The binder covers a patch of a DUF3509 domain-containing protein from Pseudomonadaceae where a helix lies beside a strand and its neighbouring loops. This surface mixes hydrophobic side chains with charged ones. The binder is an antibody Fv with a heavy chain (HC) and a light chain (LC).

Target sequence: MENPFKRISDVFQPDYNVNFCIEKPDGTILLTLTDAAGVAVKRFISASQWRDQQQLEQLITSLHYCLAIERGRELPRDSIAV

Starting binder: VH: QVQLQESGPGLVKPSETLSLTCTVSGFSISSRSSHWVRQAPGKGLEWLGVISGSGNTYYNTPFTSRLTISVDTSKNQFSLKLSSVTAADTAVYYCARIRVQVFDHWGQGTLVTVSS VL: EIVLTQSPDFQSVTPKEKVTITCRASQSVGEELHWYQQKPDQSPKLLIKHADELESGIPSRFSGSGSGTDFTLTINSLEAEDAATYYCQQSYNAPFTFGQGTKLEIK

In silico complex, binder last:
């Protein structure tokens, strides 16, 4: 399986500073996406979300929708439709 | 100090278009996304949609065919148009600002009644 | 779309009592669950963000807990001014959705 944190970073790093913080010993991670306007998204990621490919892709889709709402950006149509 | 205020007609006839404006002060709407939320009398809150300062929109699914949200950054205002209204569209309409996925500031709300 | 179901719909409570309101999501929302207070004829007011973070200026008698699908808002010692309707809201997925509300009244 591809490194899930590299996958998330590759998707968002062109437009955002991507920060991961170890939150709990159970594998919960705090993701913070930041741009020039400040924090855009703060999201807790469970171990099951980053360990399972399908859940990881659902998380990425959720983040795209939330960022579009937070910053008013267009959704990447083809990359999200899966 | 951040302030949002809704304005527009309080009475709209069925099948016509509901039109509201939100006037914003204390921040520039070009730097934040701007939202509409409504609440039918005695009912809960319903998110309608959002617009960015650059004019990108996202509408809640039931409203995609009837809702238009627009922005005028020079006046620091954004607006809502809801076409083909029925009595089910009678509600208090709020404009709101989002900050890190939460609505931290709301307008006072304006009641719009759809009635013959 | 994610459905949020609150319990109870209505509760009549005595001042100084502890009050617990629950919110259940139809699918996991992680910790992206927020709480608002709405008094009669007023706009909603943010209380708790991201499940358990108290908004600035909100009294410490309010607290939130939970993750995934089950969330709780707690008022540890109810005051008369806490009579209001309380809503949960998720920001995990678009469209953003709200619970149906819980109305608290003071006996």
């Amino acid at each position: 399986m591809e490194n899930p944190f590299k996958r998330i970073s590759d998707v968002f790093q062109p437009d955002y500073n991507v920060n991961f913080c170890i939150e709990k010993p159970d594998g919960t991670i705090l993701l913070t996406l930041t741009d020039a306007a400040g924090v855009a998204v703060k999201r807790f990621i469970s171990a099951s979300q980053w360990r399972d490919q399908q859940q990881l892709e659902q998380l990425i889709t959720s983040l795209h929708y939330c960022l579009a709402i937070e910053r008013g950006r267009e959704l990447p149509r083809d990359s999200i439709a899966v | 100090q951040v302030q949002l205020q809704e304005s527009g007609p309080g009475l709209v006839k069925p099948s016509e278009t509901l039109s509201l404006t939100c006037t914003v002060s204390g921040f520039s709407i070009s730097s934040r996304s701007s939202h509409w939320v409504r609440q039918a009398p005695g009912k809960g809150l319903e998110w309608l949609g959002v617009i960015s300062g650059s004019g990108n929109t996202y509408y809640n699914t039931p409203f995609t065919s009837r809702l238009t949200i627009s922005v005028d950054t020079s006046k620091n205002q954004f607006s809502l148009k809801l076409s083909s209204v029925t009595a089910a569209d009678t509600a208090v309409y709020y404009c709101a600002r989002i900050r890190v996925q939460v609505f931290d500031h709301w307008g006072q709300g304006t009641l719009v009644t759809v009635s013959s | 779309e994610i459905v949020l179901t609150q319990s109870p719909d209505f509760q009549s409570v005595t001042p100084k009592e502890k009050v617990t309101i629950t919110c259940r999501a139809s699918q996991s929302v992680g910790e992206e669950l927020h709480w608002y207070q709405q008094k009669p004829d007023q706009s909603p007011k943010l209380l708790i963000k991201h499940a358990d973070e108290l908004e600035s200026g909100i009294p410490s008698r309010f607290s939130g807990s939970g993750s995934g699908t089950d969330f709780t808002l707690t008022i540890n010692s109810l005051e008369a001014e806490d009579a209001a309707t309380y809503y949960c809201q998720q920001s995990y997925n678009a469209p953003f959705t709200f619970g149906q509300g819980t109305k608290l009244e003071i006996k």

All structures and binding outcomes here are computed rather than measured. Numbering is sequential along each chain, not by an antibody scheme, and binder residues are marked HC or LC. Each step tests an edit against the template, meaning the best design so far.

## Step 1: HC I98F

Q: Is the HC I98F variant predicted to lose grip on the target?

A: Yes, its predicted grip loosens sharply. HC Ile98, in CDR-H3, rests against target Glu70. With phenylalanine, the complex cannot be modelled reliably, so the new contacts are unknown. The rigid ring may be too bulky here. The edit is dropped.

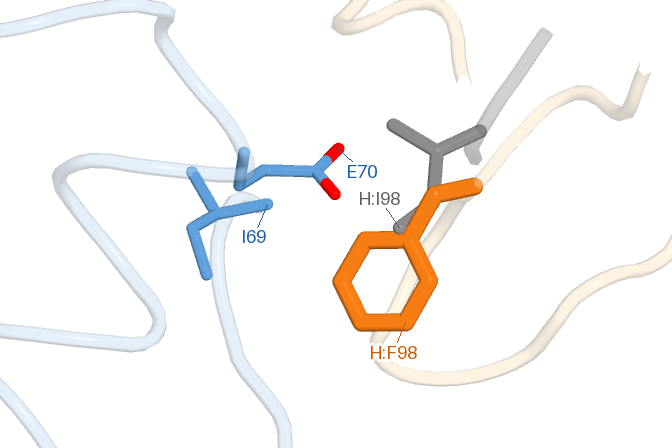
HC I98F near target Ile69 and Glu70, with the old side chain in gray, the new one in orange and target residues in blue. In every panel, a dashed line is a polar contact in that particular model; only those that persist from model to model count as bonds in the text.

## Step 2: HC I98L

Q: For predicted binding, is HC I98L an upgrade or a downgrade?

A: Neither; it is a sideways move. Leucine keeps the contact with target Glu70 and also reaches Ile69, while HC Gln101 settles against target Val41. An aliphatic side chain of the same size seems to serve equally well. The template keeps isoleucine.

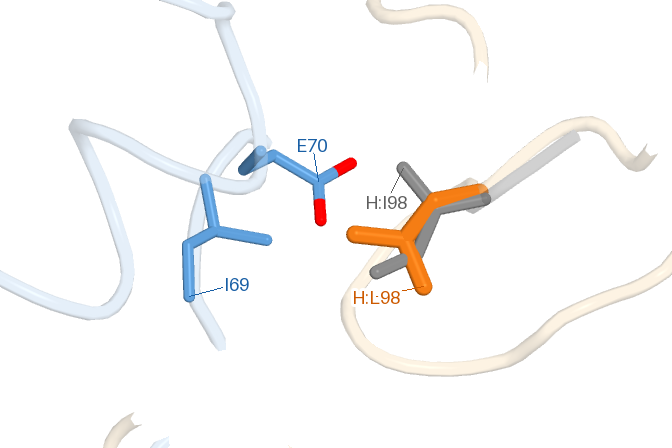
HC I98L beside target Ile69 and Glu70.

## Step 3: HC S52T

Q: If the binder carries HC S52T, is binding expected to strengthen?

A: No, it is expected to weaken. HC Ser52, in CDR-H2, lies against target Gly72, in the loop after the helix. The variant gives no trustworthy pose, but threonine's extra methyl group may crowd this close approach. Serine stays.

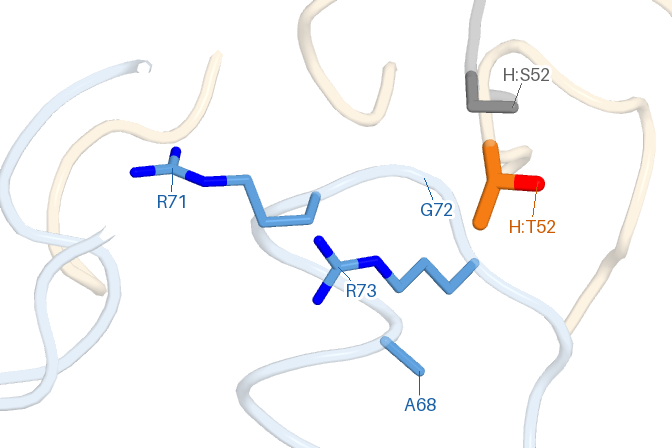
HC S52T with target Ala68, Arg71, Gly72 and Arg73.

## Step 4: LC E32V

Q: Relative to the template, is LC E32V modelled as a tighter or a looser binder?

A: Much looser, in the model. LC Glu32, in CDR-L1, lies along target Arg43, and the valine variant has no dependable placement. Valine is shorter and uncharged, so it plausibly loses both reach and attraction to the positive arginine. Glutamate stays.

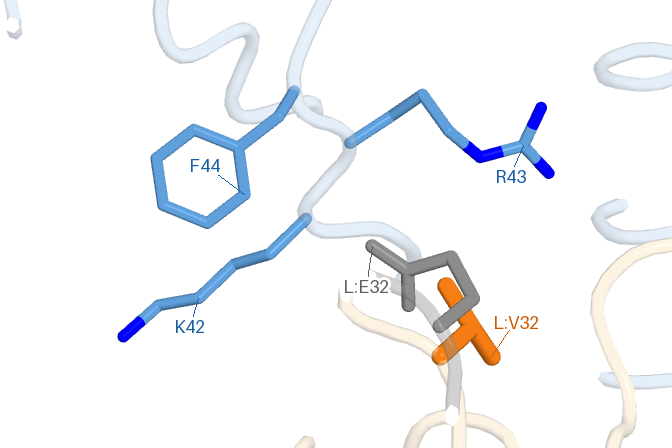
LC E32V with target Lys42, Arg43 and Phe44.

## Step 5: HC V100R

Q: Does HC V100R cost the binder any of its predicted grip?

A: Yes, a great deal. HC Val100, in CDR-H3, touches target Val39 and Lys42, and its backbone hydrogen-bonds to target Glu70. With arginine, the binding arrangement is uncertain. A long, positive side chain may fit poorly beside the target's lysine. The template is unchanged.

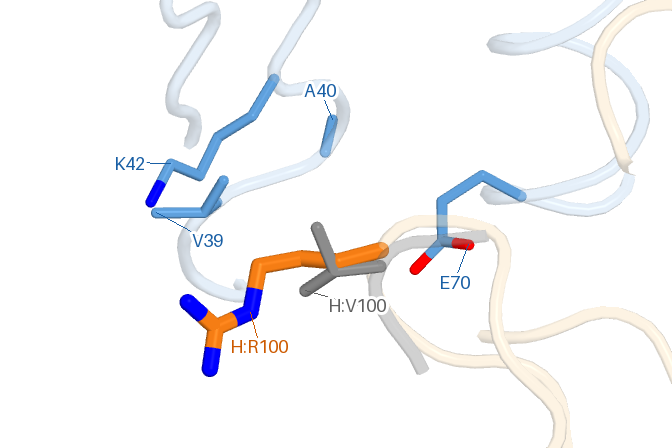
HC V100R among target Val39, Ala40, Lys42 and Glu70.

## Step 6: HC Q101Y

Q: Is HC Q101Y an upgrade or a downgrade for computed binding?

A: A large downgrade. HC Gln101, in CDR-H3, hydrogen-bonds through its backbone to target Glu70. Tyrosine could in principle make that bond too, so the likelier trouble is fitting its ring between the target's strand and helix. No reliable structure is available to confirm this, and the edit is dropped.

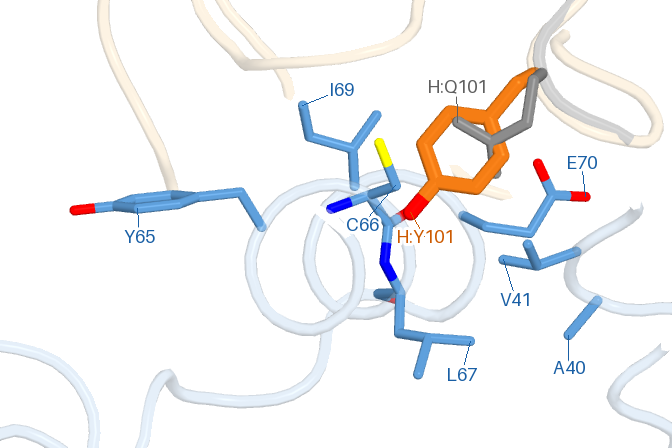
HC Q101Y laid onto the template's pose, with target residues including Val41, Cys66, Ile69 and Glu70.

## Step 7: HC I98E

Q: With HC I98E, does predicted binding get stronger?

A: No, it is predicted to weaken greatly. The edit puts a carboxylate where isoleucine meets target Glu70. The variant cannot be placed with confidence, but repulsion between the acids is a reasonable inference. Isoleucine stays.

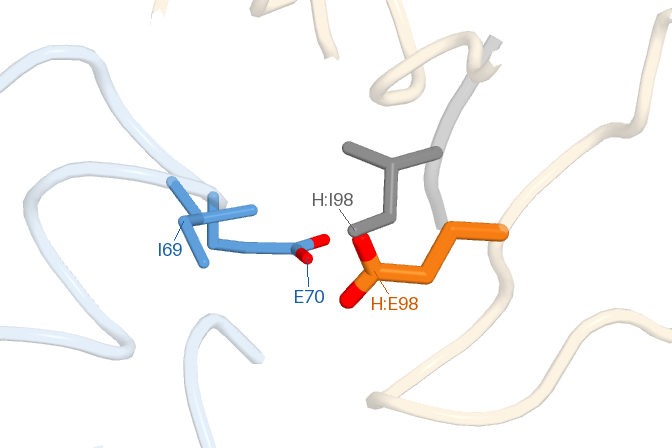
HC I98E beside target Ile69 and Glu70.

## Step 8: LC A94G

Q: Is LC A94G predicted to bind more tightly or more loosely than the template?

A: Far more tightly, by prediction. LC Ala94, in CDR-L3, presses on target Tyr65 and Ile69, whereas glycine only grazes them. LC Asn93 gains contact with target Ser62, and LC Tyr92 loses its backbone hydrogen bond to that serine.

These contacts alone do not explain so large a gain. Removing the methyl group may relieve crowding, or glycine's flexible backbone may let the loop sit more comfortably on the helix. This variant becomes the template.

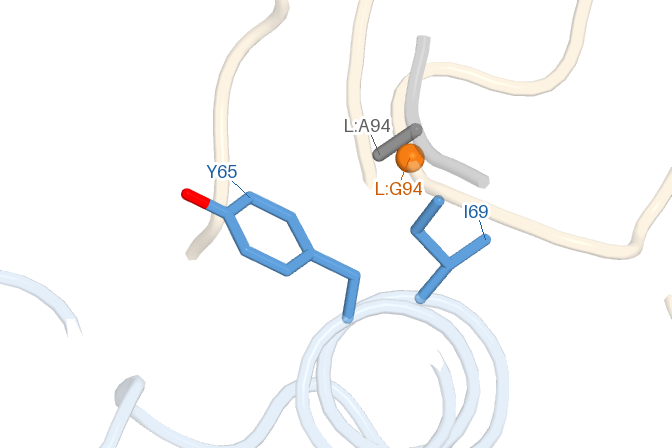
LC A94G with target Tyr65 and Ile69.

## Step 9: HC H35L

Q: If HC H35L is made, does the modelled grip loosen?

A: No, the modelled grip tightens. In the template, HC His35 of CDR-H1 touches target Ile69 and hydrogen-bonds to its backbone. Leucine makes no lasting target contact, but other residues adjust. HC Arg32 gains a hydrogen bond to the backbone of target Ala37, HC Ser33 meets target Glu70, and HC Asn56 replaces HC Ser52 in packing against target Gly72. HC Val100 loses its backbone bond to target Glu70.

The benefit may therefore be indirect, with leucine changing how the HC loops are seated. The edit joins LC A94G in the template.

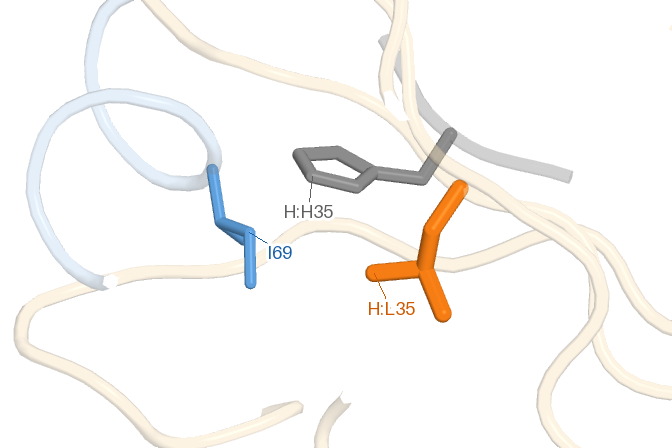
HC H35L near target Ile69.

## Step 10: LC S91G

Q: Does LC S91G upgrade or downgrade expected binding?

A: Neither; it comes out about level. Serine and glycine at this CDR-L3 position both just brush target Arg43 and Cys66. HC Val100 and HC Gln101 gain hydrogen bonds to target Glu70, and the latter also bonds to the backbone of target Ala40, without a clear benefit. The edit is not kept.

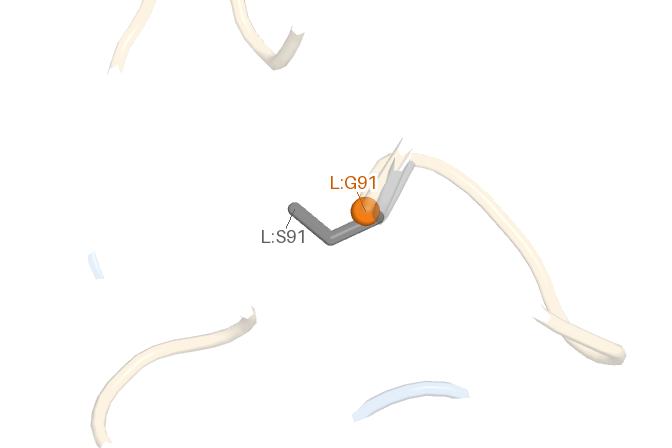
LC S91G, with no target residue close enough to draw.

## Step 11: LC Y92L

Q: Does a binder carrying LC Y92L bind more strongly in the prediction?

A: No, predicted binding stays about the same. LC Tyr92, in CDR-L3, lies against target Arg43 and Ser62, hydrogen-bonds to Gln49, and bonds through its backbone to Arg43. Leucine keeps only target Ser62, which now takes the backbone bond.

LC Glu32 and LC Asn93 also lose contacts, while HC Gln101 gains hydrogen bonds to target Ala40 and Glu70. The changes may offset each other. Tyrosine stays.

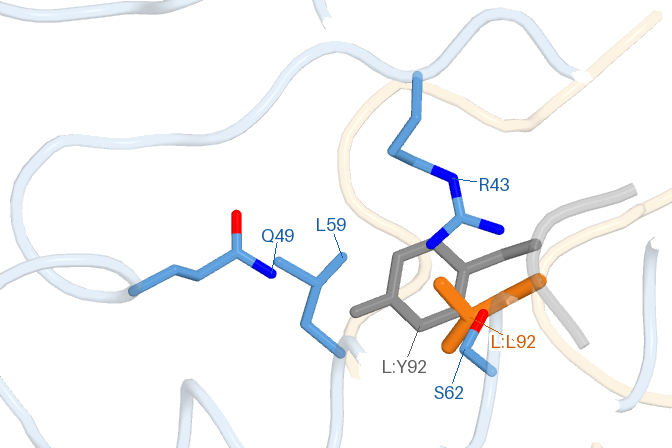
LC Y92L with target Arg43, Gln49, Leu59 and Ser62.

## Step 12: HC S31T

Q: Compared with the template, is HC S31T computed to be tighter or looser?

A: Neither; computed affinity roughly matches. Both side chains at this CDR-H1 position only skim target Ala37 and Arg71, so the added methyl group probably has room but little to touch. The template is unchanged.

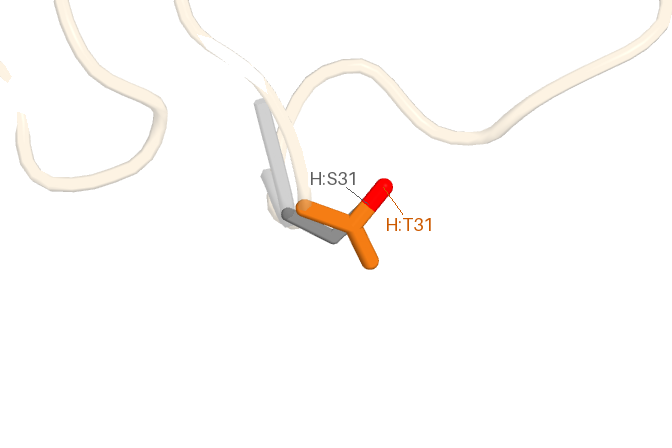
HC S31T, with no target residue near enough to be shown.

## Step 13: HC I98D

Q: Is the HC I98D variant expected to lose grip?

A: Yes, its expected grip loosens greatly. Aspartate replaces isoleucine's packing on target Glu70 with a negative charge close to that acid. HC Ser33 also loses its packing there, and HC Arg32 loses its bond to target Ala37. New contacts with target Ala40, Val41 and Arg71 do not make up the difference. As with glutamate, charge repulsion is a likely cause. The edit is dropped.

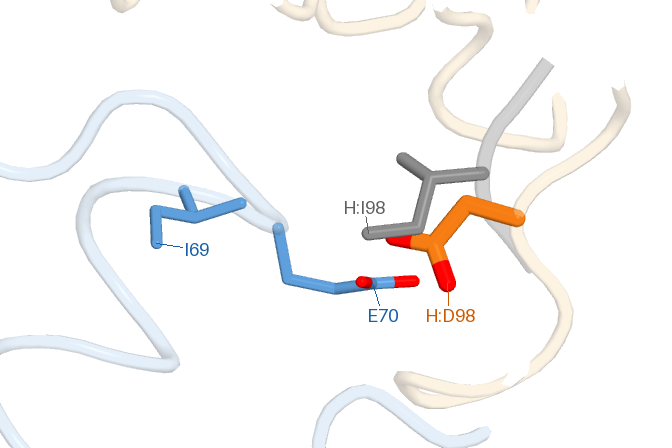
HC I98D beside target Ile69 and Glu70.

## Step 14: HC R99F

Q: For modelled binding, does HC R99F count as an upgrade or a downgrade?

A: Neither; the move is sideways. HC Arg99, in CDR-H3, hardly reaches target Glu70, and phenylalanine has no consistent target contact. HC Ile98 loses its packing on that glutamate at no evident cost. The arginine appears to contribute little, though it stays in the template.

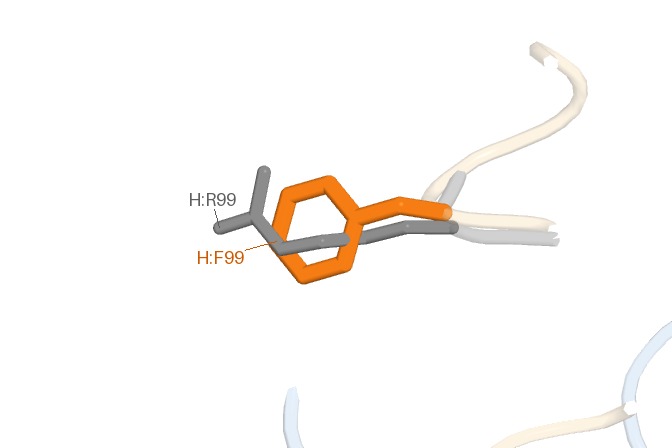
HC R99F, with no target residue within drawing range.

## Step 15: LC N93R

Q: If the binder carries LC N93R, does computed binding strengthen?

A: No, computed binding is about the same. LC Asn93, in CDR-L3, rests on target Ser62, while arginine lies against target Tyr65. LC Tyr92 loses hydrogen bonds to target Arg43 and Gln49, as does LC Glu32 to target Phe44. New bonds from HC Val100 and HC Gln101 may compensate. The edit is not kept.

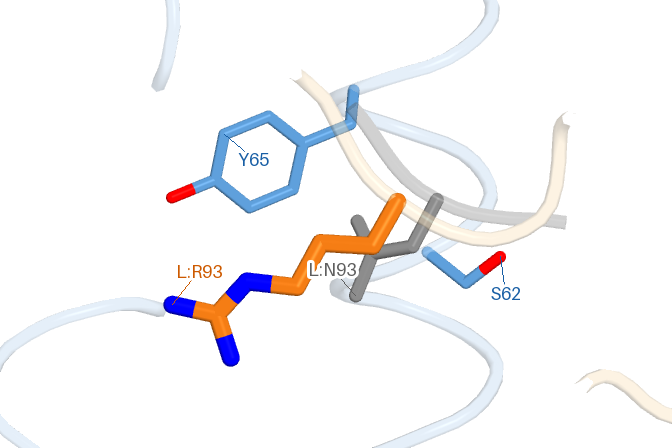
LC N93R with target Ser62 and Tyr65.

## What the predictions favor

The best design carries LC A94G/HC H35L. It is predicted to bind far better than the start, and its interface is modelled with confidence.

Final binder: VH: QVQLQESGPGLVKPSETLSLTCTVSGFSISSRSSLWVRQAPGKGLEWLGVISGSGNTYYNTPFTSRLTISVDTSKNQFSLKLSSVTAADTAVYYCARIRVQVFDHWGQGTLVTVSS VL: EIVLTQSPDFQSVTPKEKVTITCRASQSVGEELHWYQQKPDQSPKLLIKHADELESGIPSRFSGSGSGTDFTLTINSLEAEDAATYYCQQSYNGPFTFGQGTKLEIK

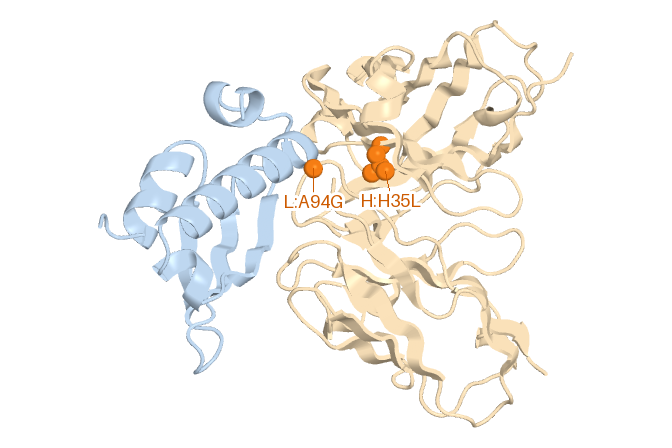
The final complex, with the target in pale blue, the binder in pale orange and the edited positions LC A94G/HC H35L as orange spheres.

On the helix, the predictions favor hydrophobic side chains around target Ile69, supplied by HC Trp47, HC Val50, HC Tyr58 and LC Phe96. Polar HC Ser33 and HC Asn56 hydrogen-bond to the target backbone where the helix ends. Nearby, glycine is favored over alanine at LC 94 and leucine over histidine at HC 35, although each makes less direct contact.

On the strand side, the favored design meets positive charges with acids: LC Glu31 pairs with target Lys24, LC Glu53 pairs with target Lys42, and LC Glu32 lies along target Arg43. In CDR-H3, the predictions favor isoleucine or leucine at HC 98, with HC Val100 and HC Gln101 retained. HC 31, HC 99 and LC 91 to 93 tolerate the replacements tried.

The predictions argue against an acid at HC 98 beside target Glu70, and against the aromatic rings tried at HC 98 and HC 101. They also disfavor arginine at HC 100, threonine at HC 52 and valine at LC 32.